# Shaping a minibinder against a RelE/StbE toxin

A methionine beside a tyrosine, on a strand of a small bacterial toxin, offers a binder a flexible, oily side chain to lean on. The target is an mRNA interferase toxin of the RelE/StbE family, from a type II toxin-antitoxin system, and its partner here was a 94-residue minibinder. All structures and binding effects below are computed estimates that only experiments could confirm.

Target sequence: MEFFPEAISDLKKVEKSVALRVLNKLKWISENFSEITPESLTGKLKGLFKLRVGNWRVIYSVDRKKKVIKIYMVAHRSKIYKF

Starting binder: QEESESEERDEMIRKIVRIVRAIISALEAAKKASKKAKKKAVAKVLASEAAGTSADIIALAVELLKELFSDDDDDDDDEELDEEYREAMEELLQ

Backbone model:
């Protein structure tokens, strides 16, 4: 797994239980991405994927050349809900 | 296909994510404010970013923001062992 520095900062801000759940699910995706059908974003954001963990969302992509997933951000949906 | 495509895509995504984070920060700072005030805060962030960022990237940042906050999904939770947390944190912080 490859984390953008900003994504590491995001994970440090969440509760430990949430961070563990996010990391565990990301580890599973990293091990199984060839066999799963992740929820891809649409349009010009195609190739990015959204992982849902409770009210948290993780944005990631799959780098097939390096055979890793790249994690870009972790965000809580309720903080900007009703925007 | 050249590797420059992957680097350009990473650069593009990094810009998009940075703008989305700036918007989230502005909304958190204005969390007690009216919907109108929140829209003004977001417009200020977008205007600041427009000075150095293409309109296409800004539009994509707005789309990504909307995707993060689309309605109504449940997800099952698994409790994690402390040991798994330590392993995950060690990988993250190497």
């Amino acid at each position: 797994m490859e984390f953008f520095p900003e994504a590491i900062s995001d994970l440090k801000k969440v509760e430990k239980s949430v961070a563990l759940r996010v990391l565990n699910k990301l580890k599973w995706i990293s091990e199984n991405f060839s066999e799963i059908t992740p929820e891809s974003l649409t349009g010009k954001l195609k190739g990015l994927f959204k992982l849902r963990v409770g009210n948290w969302r993780v944005i990631y992509s799959v780098d097939r050349k390096k055979k890793v997933i790249k994690i870009y951000m972790v965000a809580h949906r309720s903080k900007i809900y009703k925007f | 296909q050249e590797e420059s495509e992957s680097e350009e895509r990473d650069e593009m995504i990094r810009k998009i994510v940075r703008i989305v984070r700036a918007i989230i920060s502005a909304l958190e700072a204005a969390k007690k404010a009216s919907k109108k005030a929140k829209k003004k805060a977001v417009a200020k962030v977008l205007a600041s970013e427009a000075a150095g960022t293409s309109a296409d990237i800004i539009a994509l940042a707005v789309e990504l923001l909307k995707e993060l906050f689309s309605d109504d999904d449940d997800d099952d939770d698994d409790e994690e062992l402390d040991e798994e947390y330590r392993e995950a944190m060690e990988e993250l912080l190497q």

That methionine is the target's Met73. The binder's first helix lay across it and ran from the target's Phe4 to its C-terminal tail, while the third helix covered the target's Leu41, Leu45 and Ile59. A script chose the replacements, all in the binder. Each mutant was compared with the reference, the best design so far, which stayed in place unless a mutant outranked it.

## The helical face and the helix behind it

Arg14Ser with Leu60Phe was expected to leave affinity for the target about intact. Ser14 stayed against the target's Phe4 but gave up the arginine's salt bridge to Glu6. Phe60 kept the target's Lys44 and lost Leu45, so the larger ring gained no extra reach.

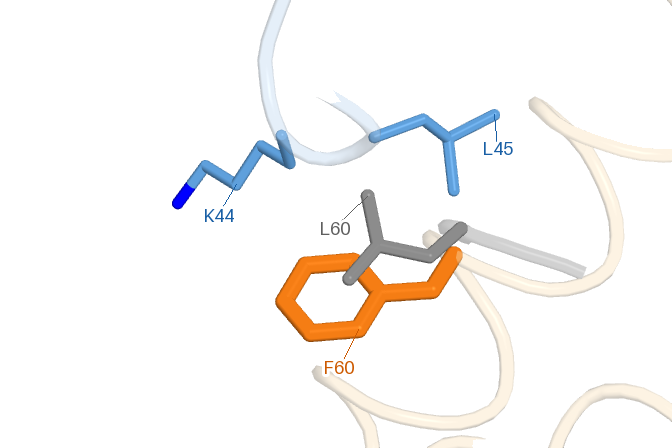
Leu60Phe near the target's Lys44 and Leu45, with the old side chain gray, the new one orange and target residues blue. Here and below, any dashes link polar atoms that lie close in one sampled model; only those that persist from model to model count as bonds in the text.

With Leu81Met and Leu92Met, the binder was expected to bind about as tightly. Both positions lie in the fourth helix, and neither held a steady target contact before or after. The pose shifted, and the binder's Leu65 left the target's Ile80 and Phe83.

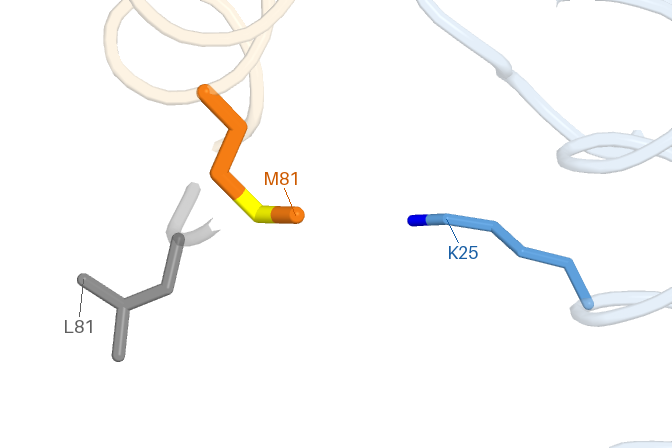
Leu81Met and the target's Lys25, with the old binder overlaid on the new pose.

Following Arg9Trp, Asp10Met and Ala88Val, the complex showed largely unchanged predicted binding. In a shifted pose, Trp9 traded a hydrogen bond to the backbone of the target's Lys46 for packing against Gly47, Leu48 and Ser61. Met10 lay against the target's Phe4, Lys70 and Tyr72 without the aspartate's salt bridge or hydrogen bond, and Val88 made no lasting contact. Nonpolar packing may have offset the lost polar bonds.

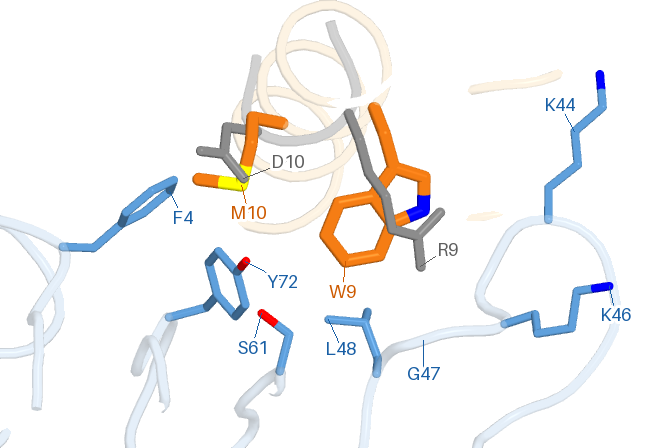
Arg9Trp and Asp10Met among target residues including Phe4, Lys46, Gly47, Leu48, Ser61 and Tyr72.

Ile13Val, Glu67Leu and Ala88Ser were predicted to make little difference to affinity. The shorter Val13 still reached the target's Leu48 and Tyr72, and position 88 stayed clear. Leu67 kept both the packing on the target's Leu41 and the hydrogen bond to Lys50, which uses the binder's backbone and so needs no particular side chain.

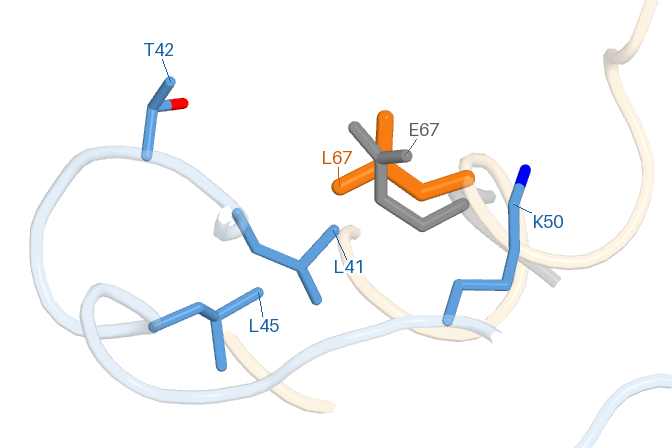
Glu67Leu beside the target's Leu41, Thr42, Leu45 and Lys50.

Carrying Arg14Gln and Leu60Tyr, the binder was expected to hold on about as well. Gln14 retained the target's Phe4 without the bridge to Glu6, and Tyr60 touched Lys44 but not Leu45. Elsewhere, the binder's Asp73 paired with the target's Arg57.

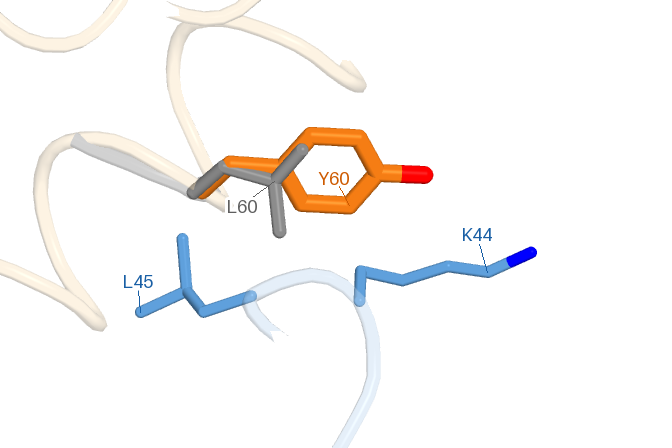
Leu60Tyr next to the target's Lys44 and Leu45.

After Arg14Ile and Glu63Gly, modelled binding was much the same. Ile14 exchanged the salt bridge for packing on the target's Tyr72, alongside Phe4, while position 63 only grazed the target's Leu45 either way. Serine, glutamine and isoleucine had all been tolerated at position 14, suggesting that its charge was dispensable.

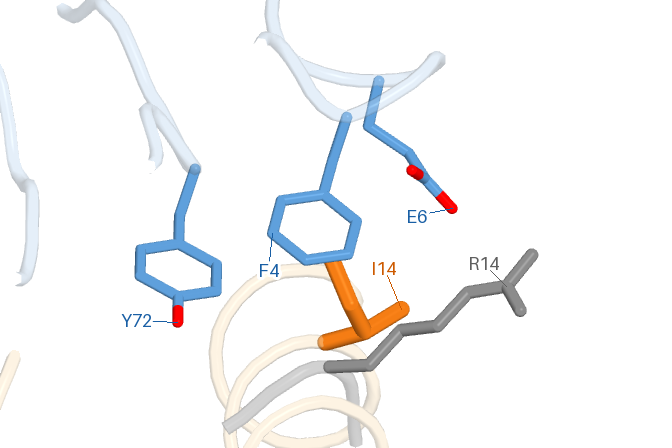
Arg14Ile with the target's Phe4, Glu6 and Tyr72.

Asp10Gln and Glu67Lys were expected to preserve affinity, more or less. Gln10 lost the aspartate's hold on the target's Phe4, Lys70 and Tyr72, merely brushing Lys70. Lys67 kept the glutamate's contacts despite the reversed charge. A new salt bridge from the binder's Asp71 to the target's Arg77 may have compensated.

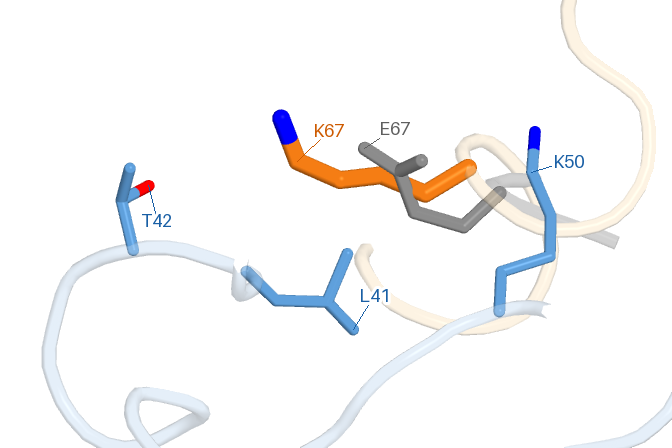
Glu67Lys near the target's Leu41, Thr42 and Lys50.

## The acidic loop and the target's flanks

With Asp77Leu and Tyr85Leu, the binder was predicted to bind about as tightly. Asp77, in the binder's aspartate-rich loop, had hardly touched the target's Gly54, whereas Leu77 settled against Tyr81. Position 85 stayed off the interface. The binder's Arg9 lost its hydrogen bond and Leu65 left the target's Ile80, perhaps cancelling any gain.

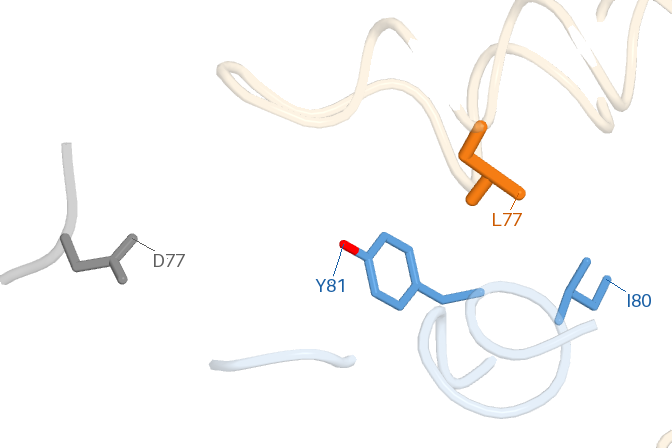
Asp77Leu by the target's Ile80 and Tyr81, with the old binder overlaid on the new pose.

Following Lys35Arg and Asp71Met, computed binding hardly moved. Arg35, in the second helix, skimmed the target's Lys82 as the lysine had, and Met71 gave up a faint contact with the target's Arg77. Neither position had much to lose.

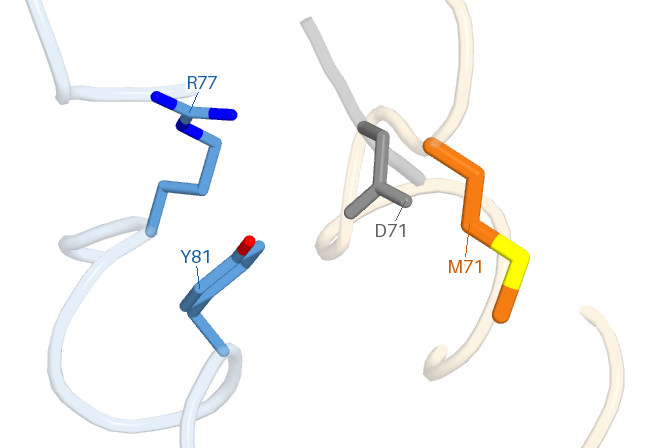
Asp71Met near the target's Arg77 and Tyr81.

Lys35Gly, Asp56Leu and Leu60Ile were expected to leave affinity roughly where it was. Gly35 and Leu56 had no steady partner, and Ile60 kept the target's Lys44 while losing Leu45. As the pose shifted, the binder's Glu67 packed against the target's Leu45 and Lys50 but lost its backbone hydrogen bond, and the binder's Glu28 lost its salt bridge to Lys79.

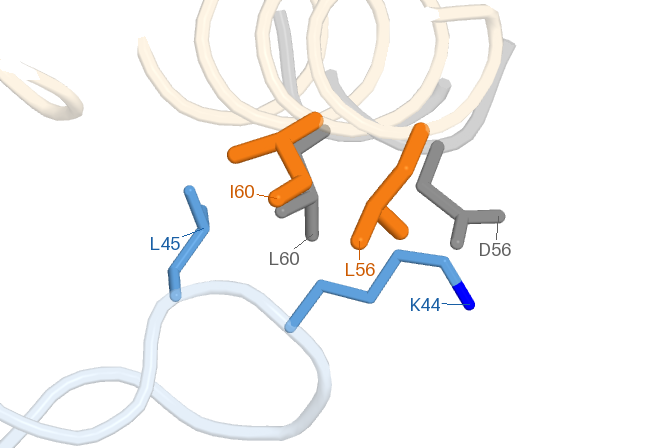
Leu60Ile and Asp56Leu beside the target's Lys44 and Leu45.

With Ile24Lys, Leu60Tyr and Glu87Ser, the expected grip was about the same. Position 24 moved from the target's Ile80 to Met73 and Tyr81, plausibly because lysine's long hydrocarbon stem can serve as a nonpolar surface. Tyr60 again touched only the target's Lys44, and position 87 had no steady contact.

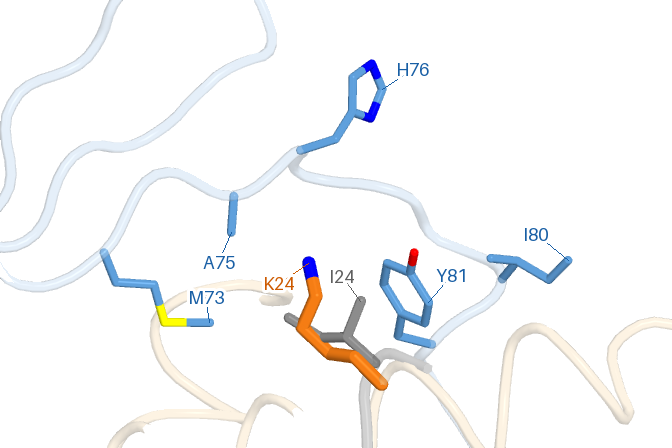
Ile24Lys among the target's Met73, Ala75, His76, Ile80 and Tyr81.

Following Leu68Ile and Glu80Arg, the complex showed essentially unchanged predicted binding. Leu68, at the end of the third helix, had rested on the target's Arg57 and Ile59. In a shifted pose Ile68 also reached Met73 and Ala75, while Arg80 stayed clear of the target. The contacts do not explain why wider coverage brought no gain.

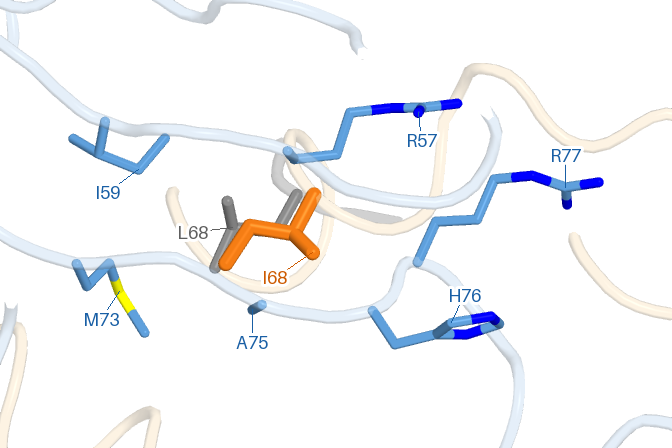
Leu68Ile against the target's Arg57, Ile59, Met73 and Ala75.

Asp71Glu and Asp76Asn were expected to leave affinity about intact. Glu71 lost the aspartate's slight touch on the target's Arg77, and position 76 had no steady partner. The pose shifted, pairing the binder's Asp78 with the target's Arg52 while packing on the target's Leu45, Ile80 and Phe83 thinned.

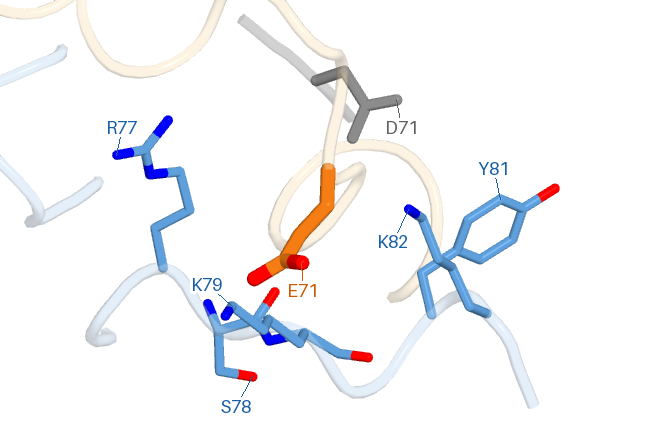
Asp71Glu near the target's Arg77, Ser78, Lys79, Tyr81 and Lys82.

## The central strands and their rim

With Val17Met and Glu84Trp, the binder was expected to bind about as tightly. Val17, in the first helix, had sat on the target's Tyr72 and Met73, and the longer methionine extended to Ile59 as well. Trp84 found no steady partner. Filling more space at position 17 apparently offered little.

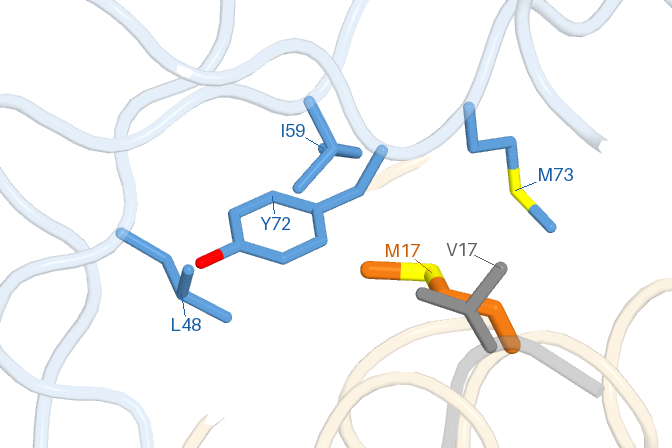
Val17Met with the target's Leu48, Ile59, Tyr72 and Met73.

Following Gln1Ser and Val17Ala, the complex showed improved predicted binding, and this mutant became the reference. Position 1 had no steady contact in either form. Ala17 kept the target's Met73, let go of Tyr72, and the pose shifted. A small side chain that favors helices may have let the first helix seat better, although the two replacements were never separated.

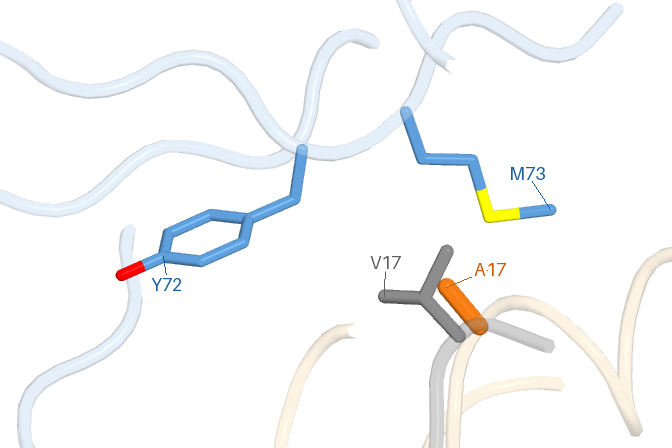
Val17Ala facing the target's Tyr72 and Met73.

Glu28Phe, Leu60Ala and Glu67Val were expected to raise affinity, and all were carried into the next reference. Position 28 had no steady contact just before or after the change, and Ala60 kept the target's Lys44 but released Leu45. In the outgoing reference, Glu67 had bonded to the target's Thr42 and formed a salt bridge with Lys50. Val67 gave those up and packed on Leu41 and Lys50, retaining the backbone hydrogen bond.

The pose shifted again, bringing the binder's Ile16 onto the target's Leu45 and Arg9 to the backbone of Lys44. Smaller side chains on the third helix may have allowed a better fit, since bulkier substitutes at positions 60 and 67 had not helped, but no single replacement can take the credit.

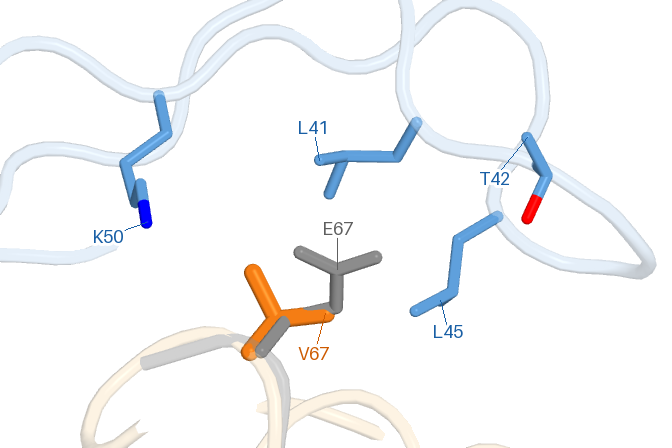
Glu67Val beside the target's Leu41, Thr42, Leu45 and Lys50.

With Glu2Asp and Asp56Arg, predicted binding was about as tight as the reference's. Asp2 gained a salt bridge to the target's Lys65, while position 56 still only grazed Lys44. A shift in pose brought the binder's Ala59 and Glu63 to the target's Lys44 but undid the recent Arg9 and Ile16 contacts, seemingly an even trade.

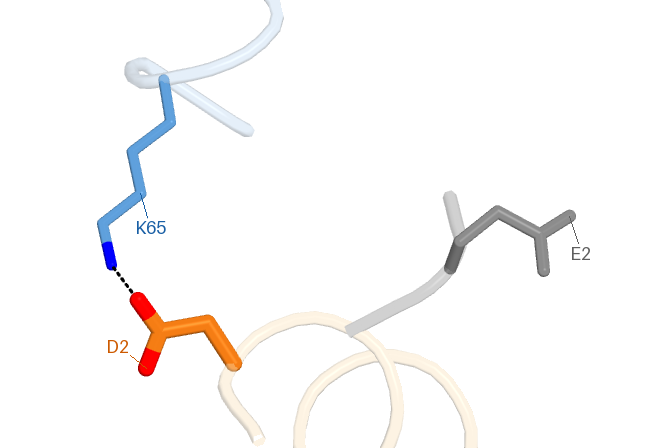
Glu2Asp and the target's Lys65, with the old binder overlaid on the new pose.

After Leu68Phe and Asp72Asn, the complex showed stronger modelled binding, making this mutant the reference. Leu68 had by then covered the target's Arg57, Ile59, Met73 and Ala75. In a shifted pose, Phe68 kept these, added Tyr81 and formed a backbone-to-backbone hydrogen bond with Ser78. Asn72 swapped faint contacts with the target's Lys50 and Arg52 for packing on Lys79. A broad ring may span this largely nonpolar patch better than leucine or isoleucine, though the asparagine could also have contributed.

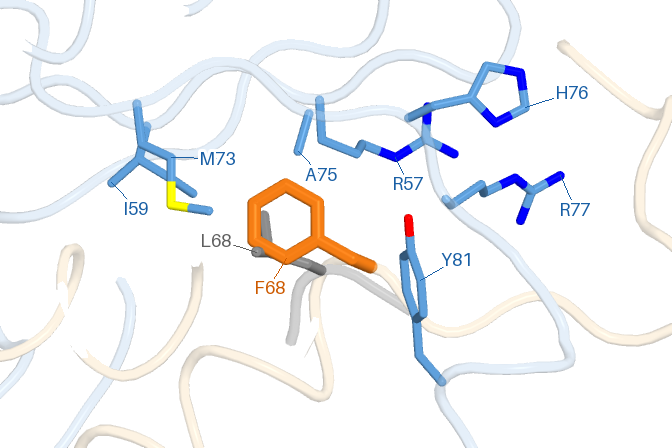
Leu68Phe among the target's Arg57, Ile59, Met73, Ala75 and Tyr81.

Ala47Leu, Ala59Glu and Asp74Ser were expected to lower affinity, so the reference stood. Positions 47 and 59 had no steady target contact in either form, and Ser74 lost only a glancing one with the target's Arg77. Yet the binder's Ile57, Leu65 and Val67 came away from the target's Lys44, Phe83 and Ile59, respectively. Larger residues in place of the alanines may have disturbed the binder's helices, but the direct contacts leave the cause open.

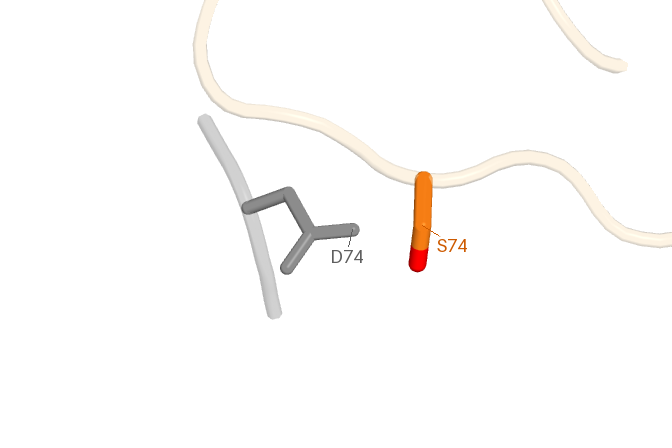
Asp74Ser, with the old binder overlaid on the new pose and no target residue close enough to draw.

## The whole interface

The best design combined Gln1Ser, Val17Ala, Glu28Phe, Leu60Ala, Glu67Val, Leu68Phe and Asp72Asn. It was predicted to bind far better than the starting binder, with a confidently modelled interface.

Final binder: SEESESEERDEMIRKIARIVRAIISALFAAKKASKKAKKKAVAKVLASEAAGTSADIIAAAVELLKVFFSDNDDDDDDEELDEEYREAMEELLQ

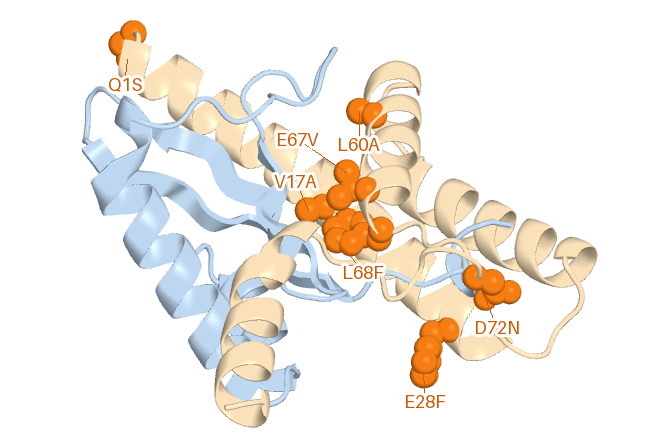
The final complex, with the target pale blue, the binder pale orange and side chains that differ from the start as orange spheres.

The predictions favor a nonpolar center with carefully chosen side-chain sizes: a small binder residue at 17 over the target's Met73, a small one at 60 by Lys44, a compact hydrophobic one at 67 between Leu41 and Ile59, and an aromatic ring at 68 reaching from Ile59 to Tyr81. Each arrived with other replacements, so the evidence supports them in combination.

Around that center, the favored design covered the target's Leu45, Leu48 and Tyr72 with Ile13 and Ile16. It cradled the target's Ile80, Tyr81 and Phe83 with hydrophobic residues at 24, 27, 28, 42, 65 and 69. Complementary charges lined the rim, including the binder's Asp10 against the target's Lys70 and the binder's Arg21 against the target's Asp10, although the charges at binder positions 10 and 14 appeared replaceable.

The predictions give no reason to add bulk at 17 or 60, to chase an extra salt bridge at the edge, or to rework the fourth helix. They caution against enlarging Ala47 and Ala59 while removing Asp74, a combination that loosened modelled packing well away from the replaced residues.